Side-chain changes in a nanobody against a helix-turn-helix protein

The site on this Micromonosporaceae helix-turn-helix protein poses a problem of mixed chemistry. Arginines and acidic residues surround an exposed phenylalanine, leucines and small serines, so a nanobody (VHH) must cover nonpolar surface while accommodating charges of both signs. All structures and binding effects here are computed, not measured.

Target: MSGNLPTPYAELADIIASLPLLLREARRTRRLSLRAAAKELGMSFSTVSRIEAGDDCALSNAIAVLRWLDRMPIGGAS

Starting binder: EVQLVESGGGLVQAGGSLRLSCVASGITIGDDAMAWYRQPPGNERDWVATIDGDDIDYADSVKGRFTVSRDNAKNTLYLQMNSLEPEDTATYYCWDHDNMIWGQGTLVTVSS

Predicted structure:
């Protein structure tokens, strides 16, 4: 199917698929170690590492990451 | 060239033990966050354990049977696998989180 304009569901899927990159970039921009980011996210350091490695995560973890990204947008803390 | 090379895999009977090694070259692993993953034949890759500094987390399926350690003098990460079960049969991969590098894998086959 040729993609003209993405649907809202396609846009959401793209954001979710990019979650490993988004999390890694935000963590590095905010100068957080794996352990420090885990503390802010309310998850284990191994869970943060697995998300950044591209593993599937529980929906609750994906939601937590998205809300965390929104609180301190990448590049917005200048 | 930067790489991770796993070794120590092989054929072992159920209940047996193996120690896997992951030797880094071209980088110093130090206190990097690192992990072990495994891919059973014909299945998706599963997380096994993650080490960050002195803290280690294990997948529930391997807790109490597997132990991660490292020897910085040898630039090596280890996975000690005890009480092996046929379900542990997989190719085991080393992952360096800080450098985003996978090893090539070492096959472990556990026979009943």

Numbering is sequential along each chain, with no antibody scheme. Initially, the binder's CDR2 lies against target Arg35, Phe45 and Ser46, framework Trp47 rests on target Ser46 and Arg50, and CDR3 reaches target Arg24, Leu34, Ser49, Glu52 and Ala53. Each step modifies the reference, meaning the best design so far.

1. The Asp57Asn variant is a drop, predicted to bind the target worse. In CDR2, Asp57 touches target Phe45 and hydrogen-bonds to Ser46. The neutral amide keeps Phe45 but bonds to Arg35 instead, while binder Thr50 loses target Ser46 and binder Asp55 loses Phe45. This rearrangement may cost more than is gained elsewhere, including a salt bridge from binder Asp98 to target Arg28.

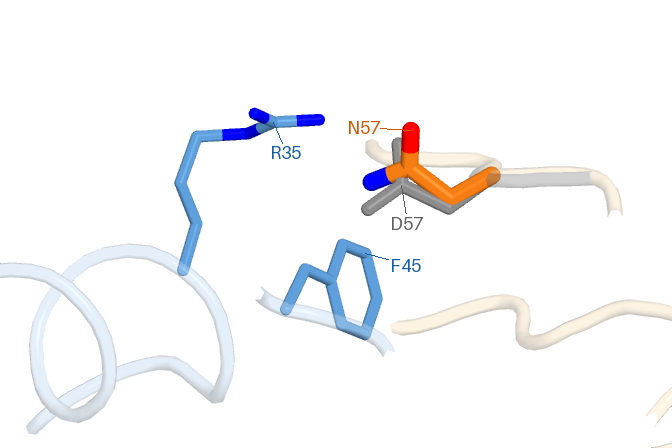
Asp57Asn near target Arg35 and Phe45, with the old binder laid onto the new pose (old side chain gray, new one orange, target residues blue). These views use one predicted model apiece and draw its polar contacts as dashes; the text follows the consensus of the predictions, so the two can differ.

2. With Thr50Ser, predicted binding holds, and the reference stays. Both residues at this CDR2 position lie against target Phe45 and Ser46. Serine keeps the hydroxyl, and the missing methyl group appears to matter little.

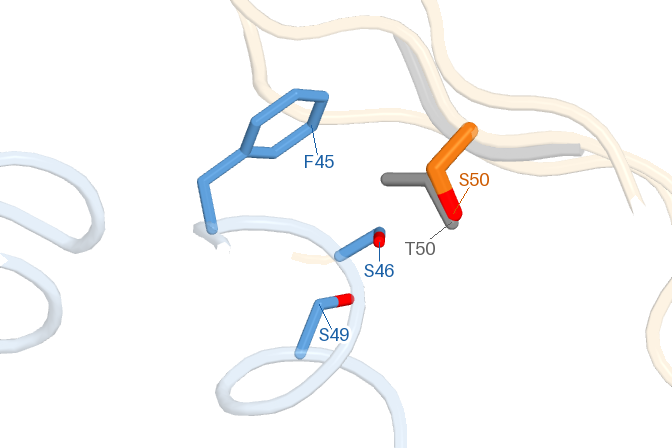
Thr50Ser beside target Phe45, Ser46 and Ser49.

3. The predicted effect of Asp57Gly on target engagement is negligible, so it is not adopted. Glycine gives up the hydrogen bond to target Ser46 and only grazes Phe45. Binder Asp52 trades its backbone bond to target Arg35 for a bond to the Leu34 backbone. The Asp57 side chain seems dispensable.

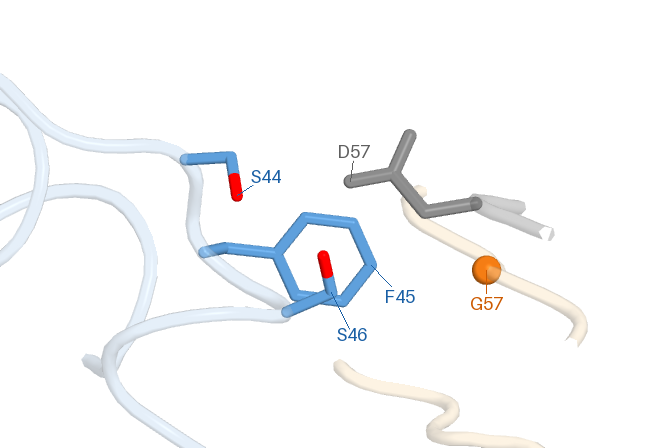
Asp57Gly with target Ser44, Phe45 and Ser46.

4. Carrying Asp98Lys, the binder forms a stronger predicted interaction and becomes the reference. In CDR3, Asp98 hardly reaches target Arg24, whereas Lys98 bonds to it through the backbone. Binder Tyr37 gains a hydrogen bond to target Asp55, and binder Asp52 switches from target Arg35 to the Leu34 backbone, while contact with Ser46 thins. Charge alone would argue against lysine near arginine, so the benefit may come from a resettled pose.

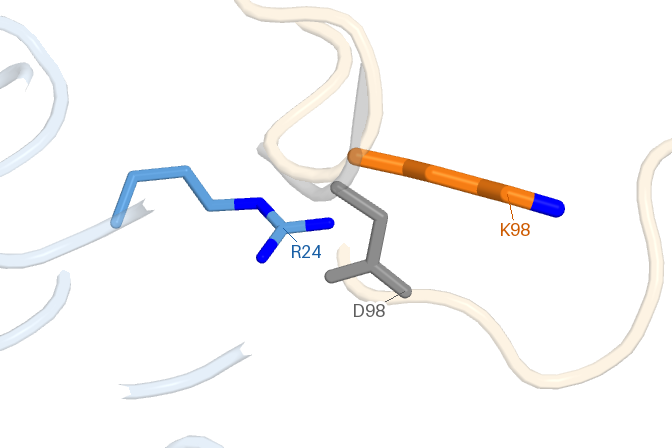
Asp98Lys near target Arg24, with the old binder laid onto the new pose.

5. The Asp57Thr variant gives no predicted gain or loss and is set aside. Threonine keeps contact with target Phe45 but loses the hydrogen bond to Ser46, which again looks optional. Binder His97 also loses its packing against target Glu52.

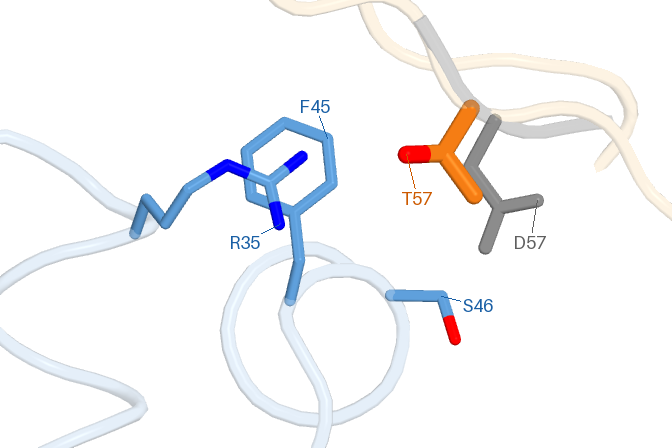
Asp57Thr with target Arg35, Phe45 and Ser46.

6. With Thr50Leu/Asp52Pro, predicted binding worsens sharply. In the reference, Thr50 touches target Phe45 and hydrogen-bonds to Ser49, while Asp52 bonds to the Leu34 backbone. The variant cannot be placed reliably on the target. Both polar side chains are gone, and proline constrains CDR2, but either change could be responsible.

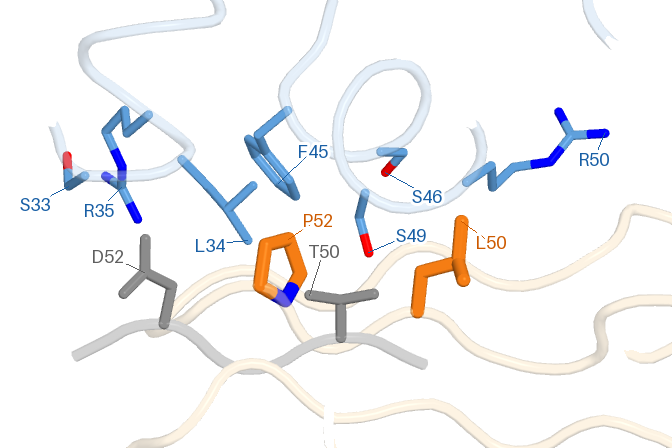
Thr50Leu/Asp52Pro amid target Leu34, Arg35, Phe45 and Ser49.

7. The predicted effect of Asp52Gln is improved engagement, and this variant becomes the reference. Glutamine retains the bond to the target Leu34 backbone and the contact with Phae45's ring, and now reaches Ser33. Binder Asp32, in CDR1, gains a salt bridge to target Arg27, and binder Asp57 regains packing on Ser46. A longer, neutral amide may suit a backbone partner better than a carboxylate, which is costly to strip of water.

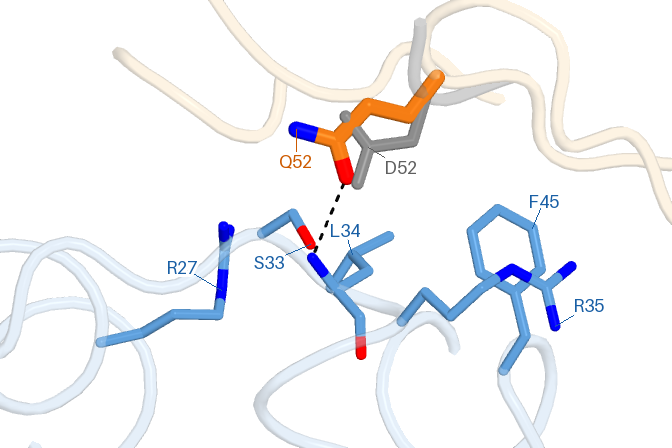
Asp52Gln with target Arg27, Ser33, Leu34 and Phe45.

8. Carrying Asp57Ala/Trp95Phe, the binder forms a stronger predicted interaction, and both changes enter the reference. Ala57 leaves target Ser46 but keeps Phe45, offering a methyl group to the ring. At the base of CDR3, Trp95 touches target Ala53, while the smaller Phe95 fits against both Glu52 and Ala53. Neither change is tested alone, so the credit cannot be divided.

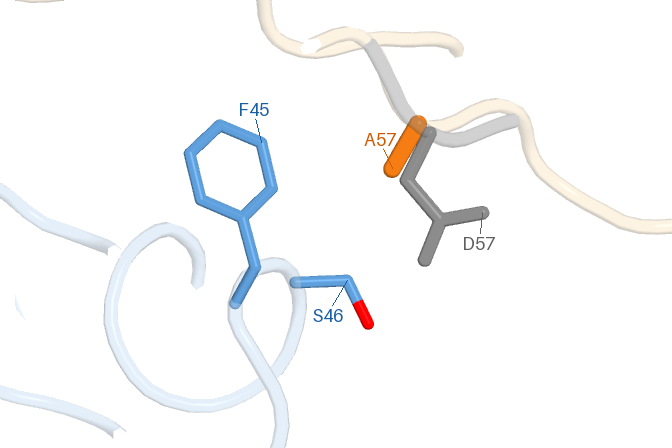
Asp57Ala beside target Phe45 and Ser46.

9. The Asp55Asn/Ala57Val variant is a drop, predicted to bind far worse. Binder Asp55, in CDR2, forms a salt bridge with target Arg35 and touches Phe45; asparagine only brushes Arg35. Valine keeps alanine's contact with Phe45. The lost charge pair is the likelier cause, particularly as similarly shaped threonine is tolerated at 57, though valine may contribute.

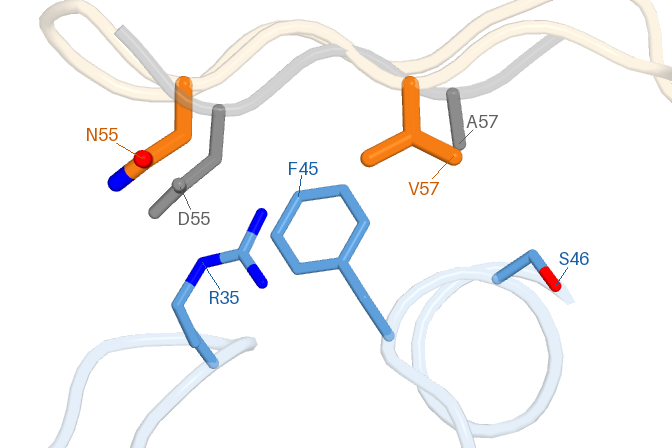
Asp55Asn/Ala57Val with target Arg35, Phe45 and Ser46.

10. With Gln52Tyr/Asp55Gln, predicted binding worsens greatly. No dependable pose emerges, leaving no new contacts to read. Tyrosine replaces the amide bonded to the target Leu34 backbone with a bulky ring, and glutamine removes the charge facing Arg35. Either could unsettle CDR2.

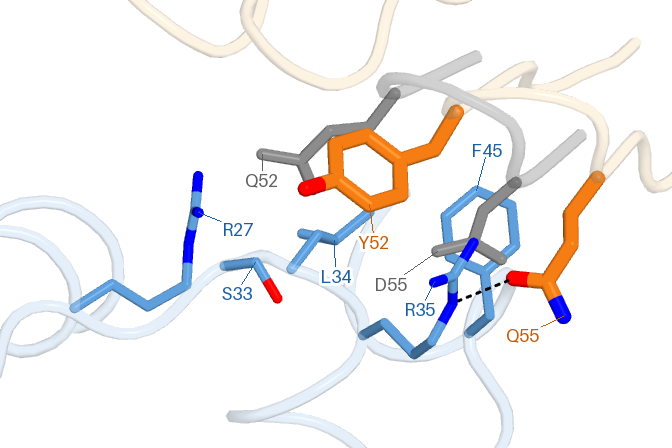
Gln52Tyr/Asp55Gln near target Ser33, Leu34, Arg35 and Phe45.

11. The predicted effect of Asp55Tyr/Ala57Lys is much reduced engagement. The binding arrangement is again uncertain. Two small residues bordering target Phe45 become large, and the acid paired with Arg35 disappears as a positive charge arrives nearby. Crowding and repulsion are plausible but cannot be separated.

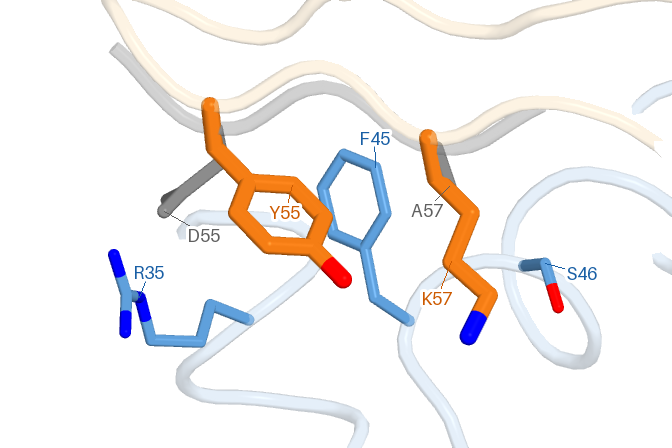
Asp55Tyr/Ala57Lys near target Arg35, Phe45 and Ser46, with the variant laid onto the earlier design's pose.

12. Carrying Phe95Ala, the binder forms a far weaker predicted interaction. The ring that covers target Glu52 and Ala53 is removed, and no convincing pose remains. This single change suggests that bulk here supports the interface, whether by direct packing or by bracing CDR3.

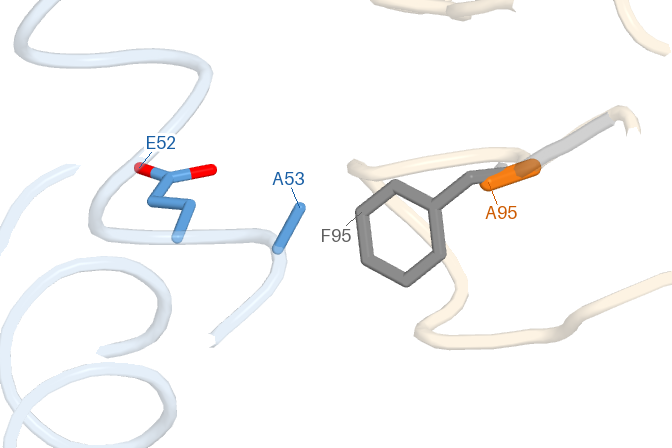
Phe95Ala near target Glu52 and Ala53, with the variant laid onto the earlier design's pose.

13. The Asp32Asn/Phe95Leu variant is a drop, with far poorer predicted binding. Asp32 forms salt bridges with target Arg24 and Arg27, whereas asparagine makes no lasting contact. Leucine keeps target Ala53 but loses Glu52. Binder His97 also leaves target Leu34, and Met100 leaves Pro20 and Leu21. Lost charge pairing and looser CDR3 packing may both contribute.

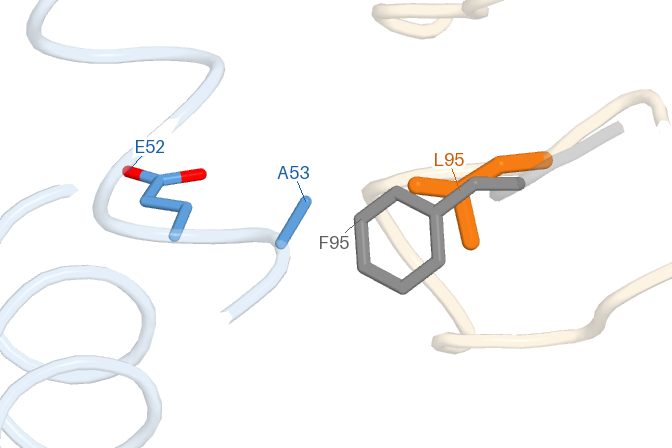
Phe95Leu beside target Glu52 and Ala53.

14. With Asp55Trp, predicted binding worsens. Tryptophan still lies against target Arg35 and Phe45 but cannot form the salt bridge. Its broad ring apparently does not make up for the lost charge.

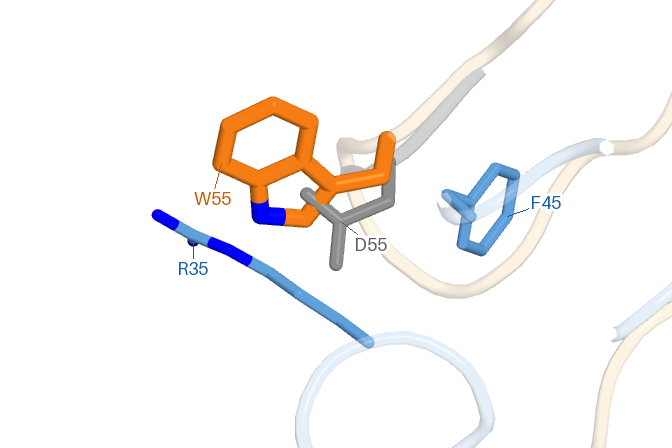
Asp55Trp against target Arg35 and Phe45.

15. The predicted effect of Asp55Lys is greatly reduced engagement. Lysine also touches target Arg35 and Phe45, and binder Gln52 gains a bond to the Arg35 backbone. However, the salt bridge gives way to like charges side by side, which may explain why lysine fares worse than tryptophan.

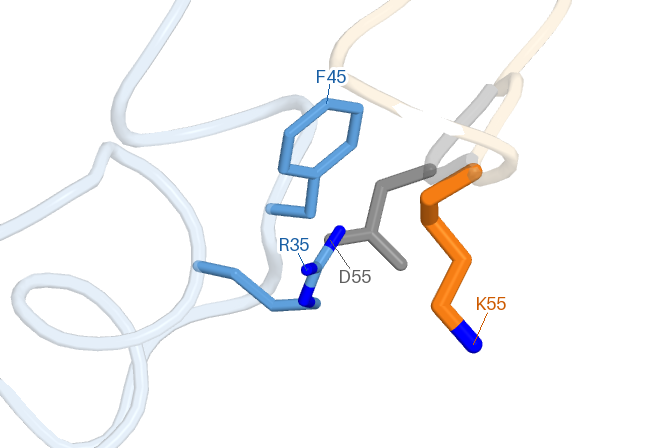
Asp55Lys against target Arg35 and Phe45.

16. Carrying Thr50Asn, the binder forms a much weaker predicted interaction. Asparagine still touches target Ser49 but loses threonine's hydrogen bond to it and the contact with Phe45. Binder Asp32 also loses its salt bridges to target Arg24 and Arg27. Since serine is tolerated earlier, this position seems to need a compact hydroxyl side chain, and the larger amide may shift the binder.

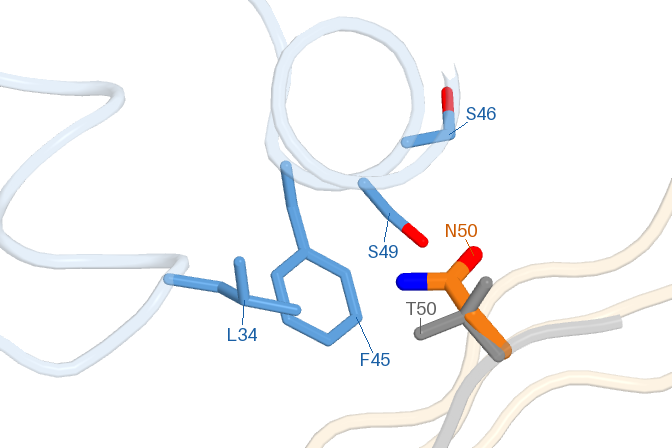
Thr50Asn with target Leu34, Phe45, Ser46 and Ser49.

The best design overall comes from step 8 and carries Asp52Gln/Asp57Ala/Trp95Phe/Asp98Lys. Its predicted binding is far better than that of the starting binder, and its interface is modelled with confidence.

Final binder: EVQLVESGGGLVQAGGSLRLSCVASGITIGDDAMAWYRQPPGNERDWVATIQGDDIAYADSVKGRFTVSRDNAKNTLYLQMNSLEPEDTATYYCFDHKNMIWGQGTLVTVSS

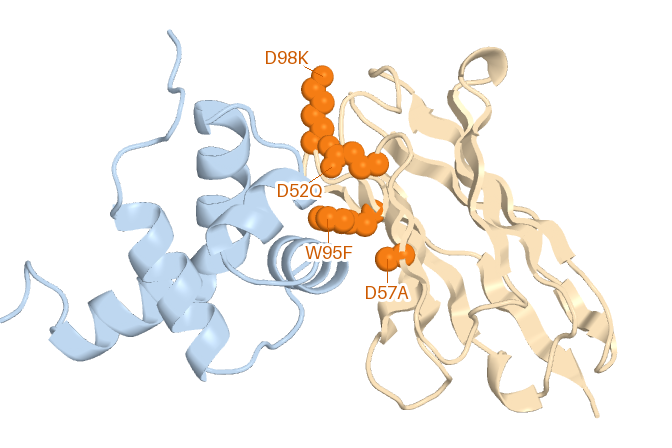
The final complex, with the target pale blue, the binder pale orange and side chains that differ from the start as orange spheres.

Against this target, the predictions favor acids placed to meet its arginines: binder Asp55 opposite Arg35 and, on less direct evidence, Asp32 opposite Arg24 and Arg27. Around target Phe45, they favor a small hydroxyl residue at binder position 50, glutamine at 52 to bond with the Leu34 backbone, and a small residue such as alanine at 57. Position 95 does best with an aromatic ring over target Ala53. Lysine is preferred to aspartate at 98, where the contact with Arg24 is through the backbone. Binder Tyr37, Trp47, His97 and Met100 also contribute contacts but are never varied. The predictions argue against neutralizing or reversing the charge at binder position 55, placing asparagine at 50 or 57, and stripping the ring from 95.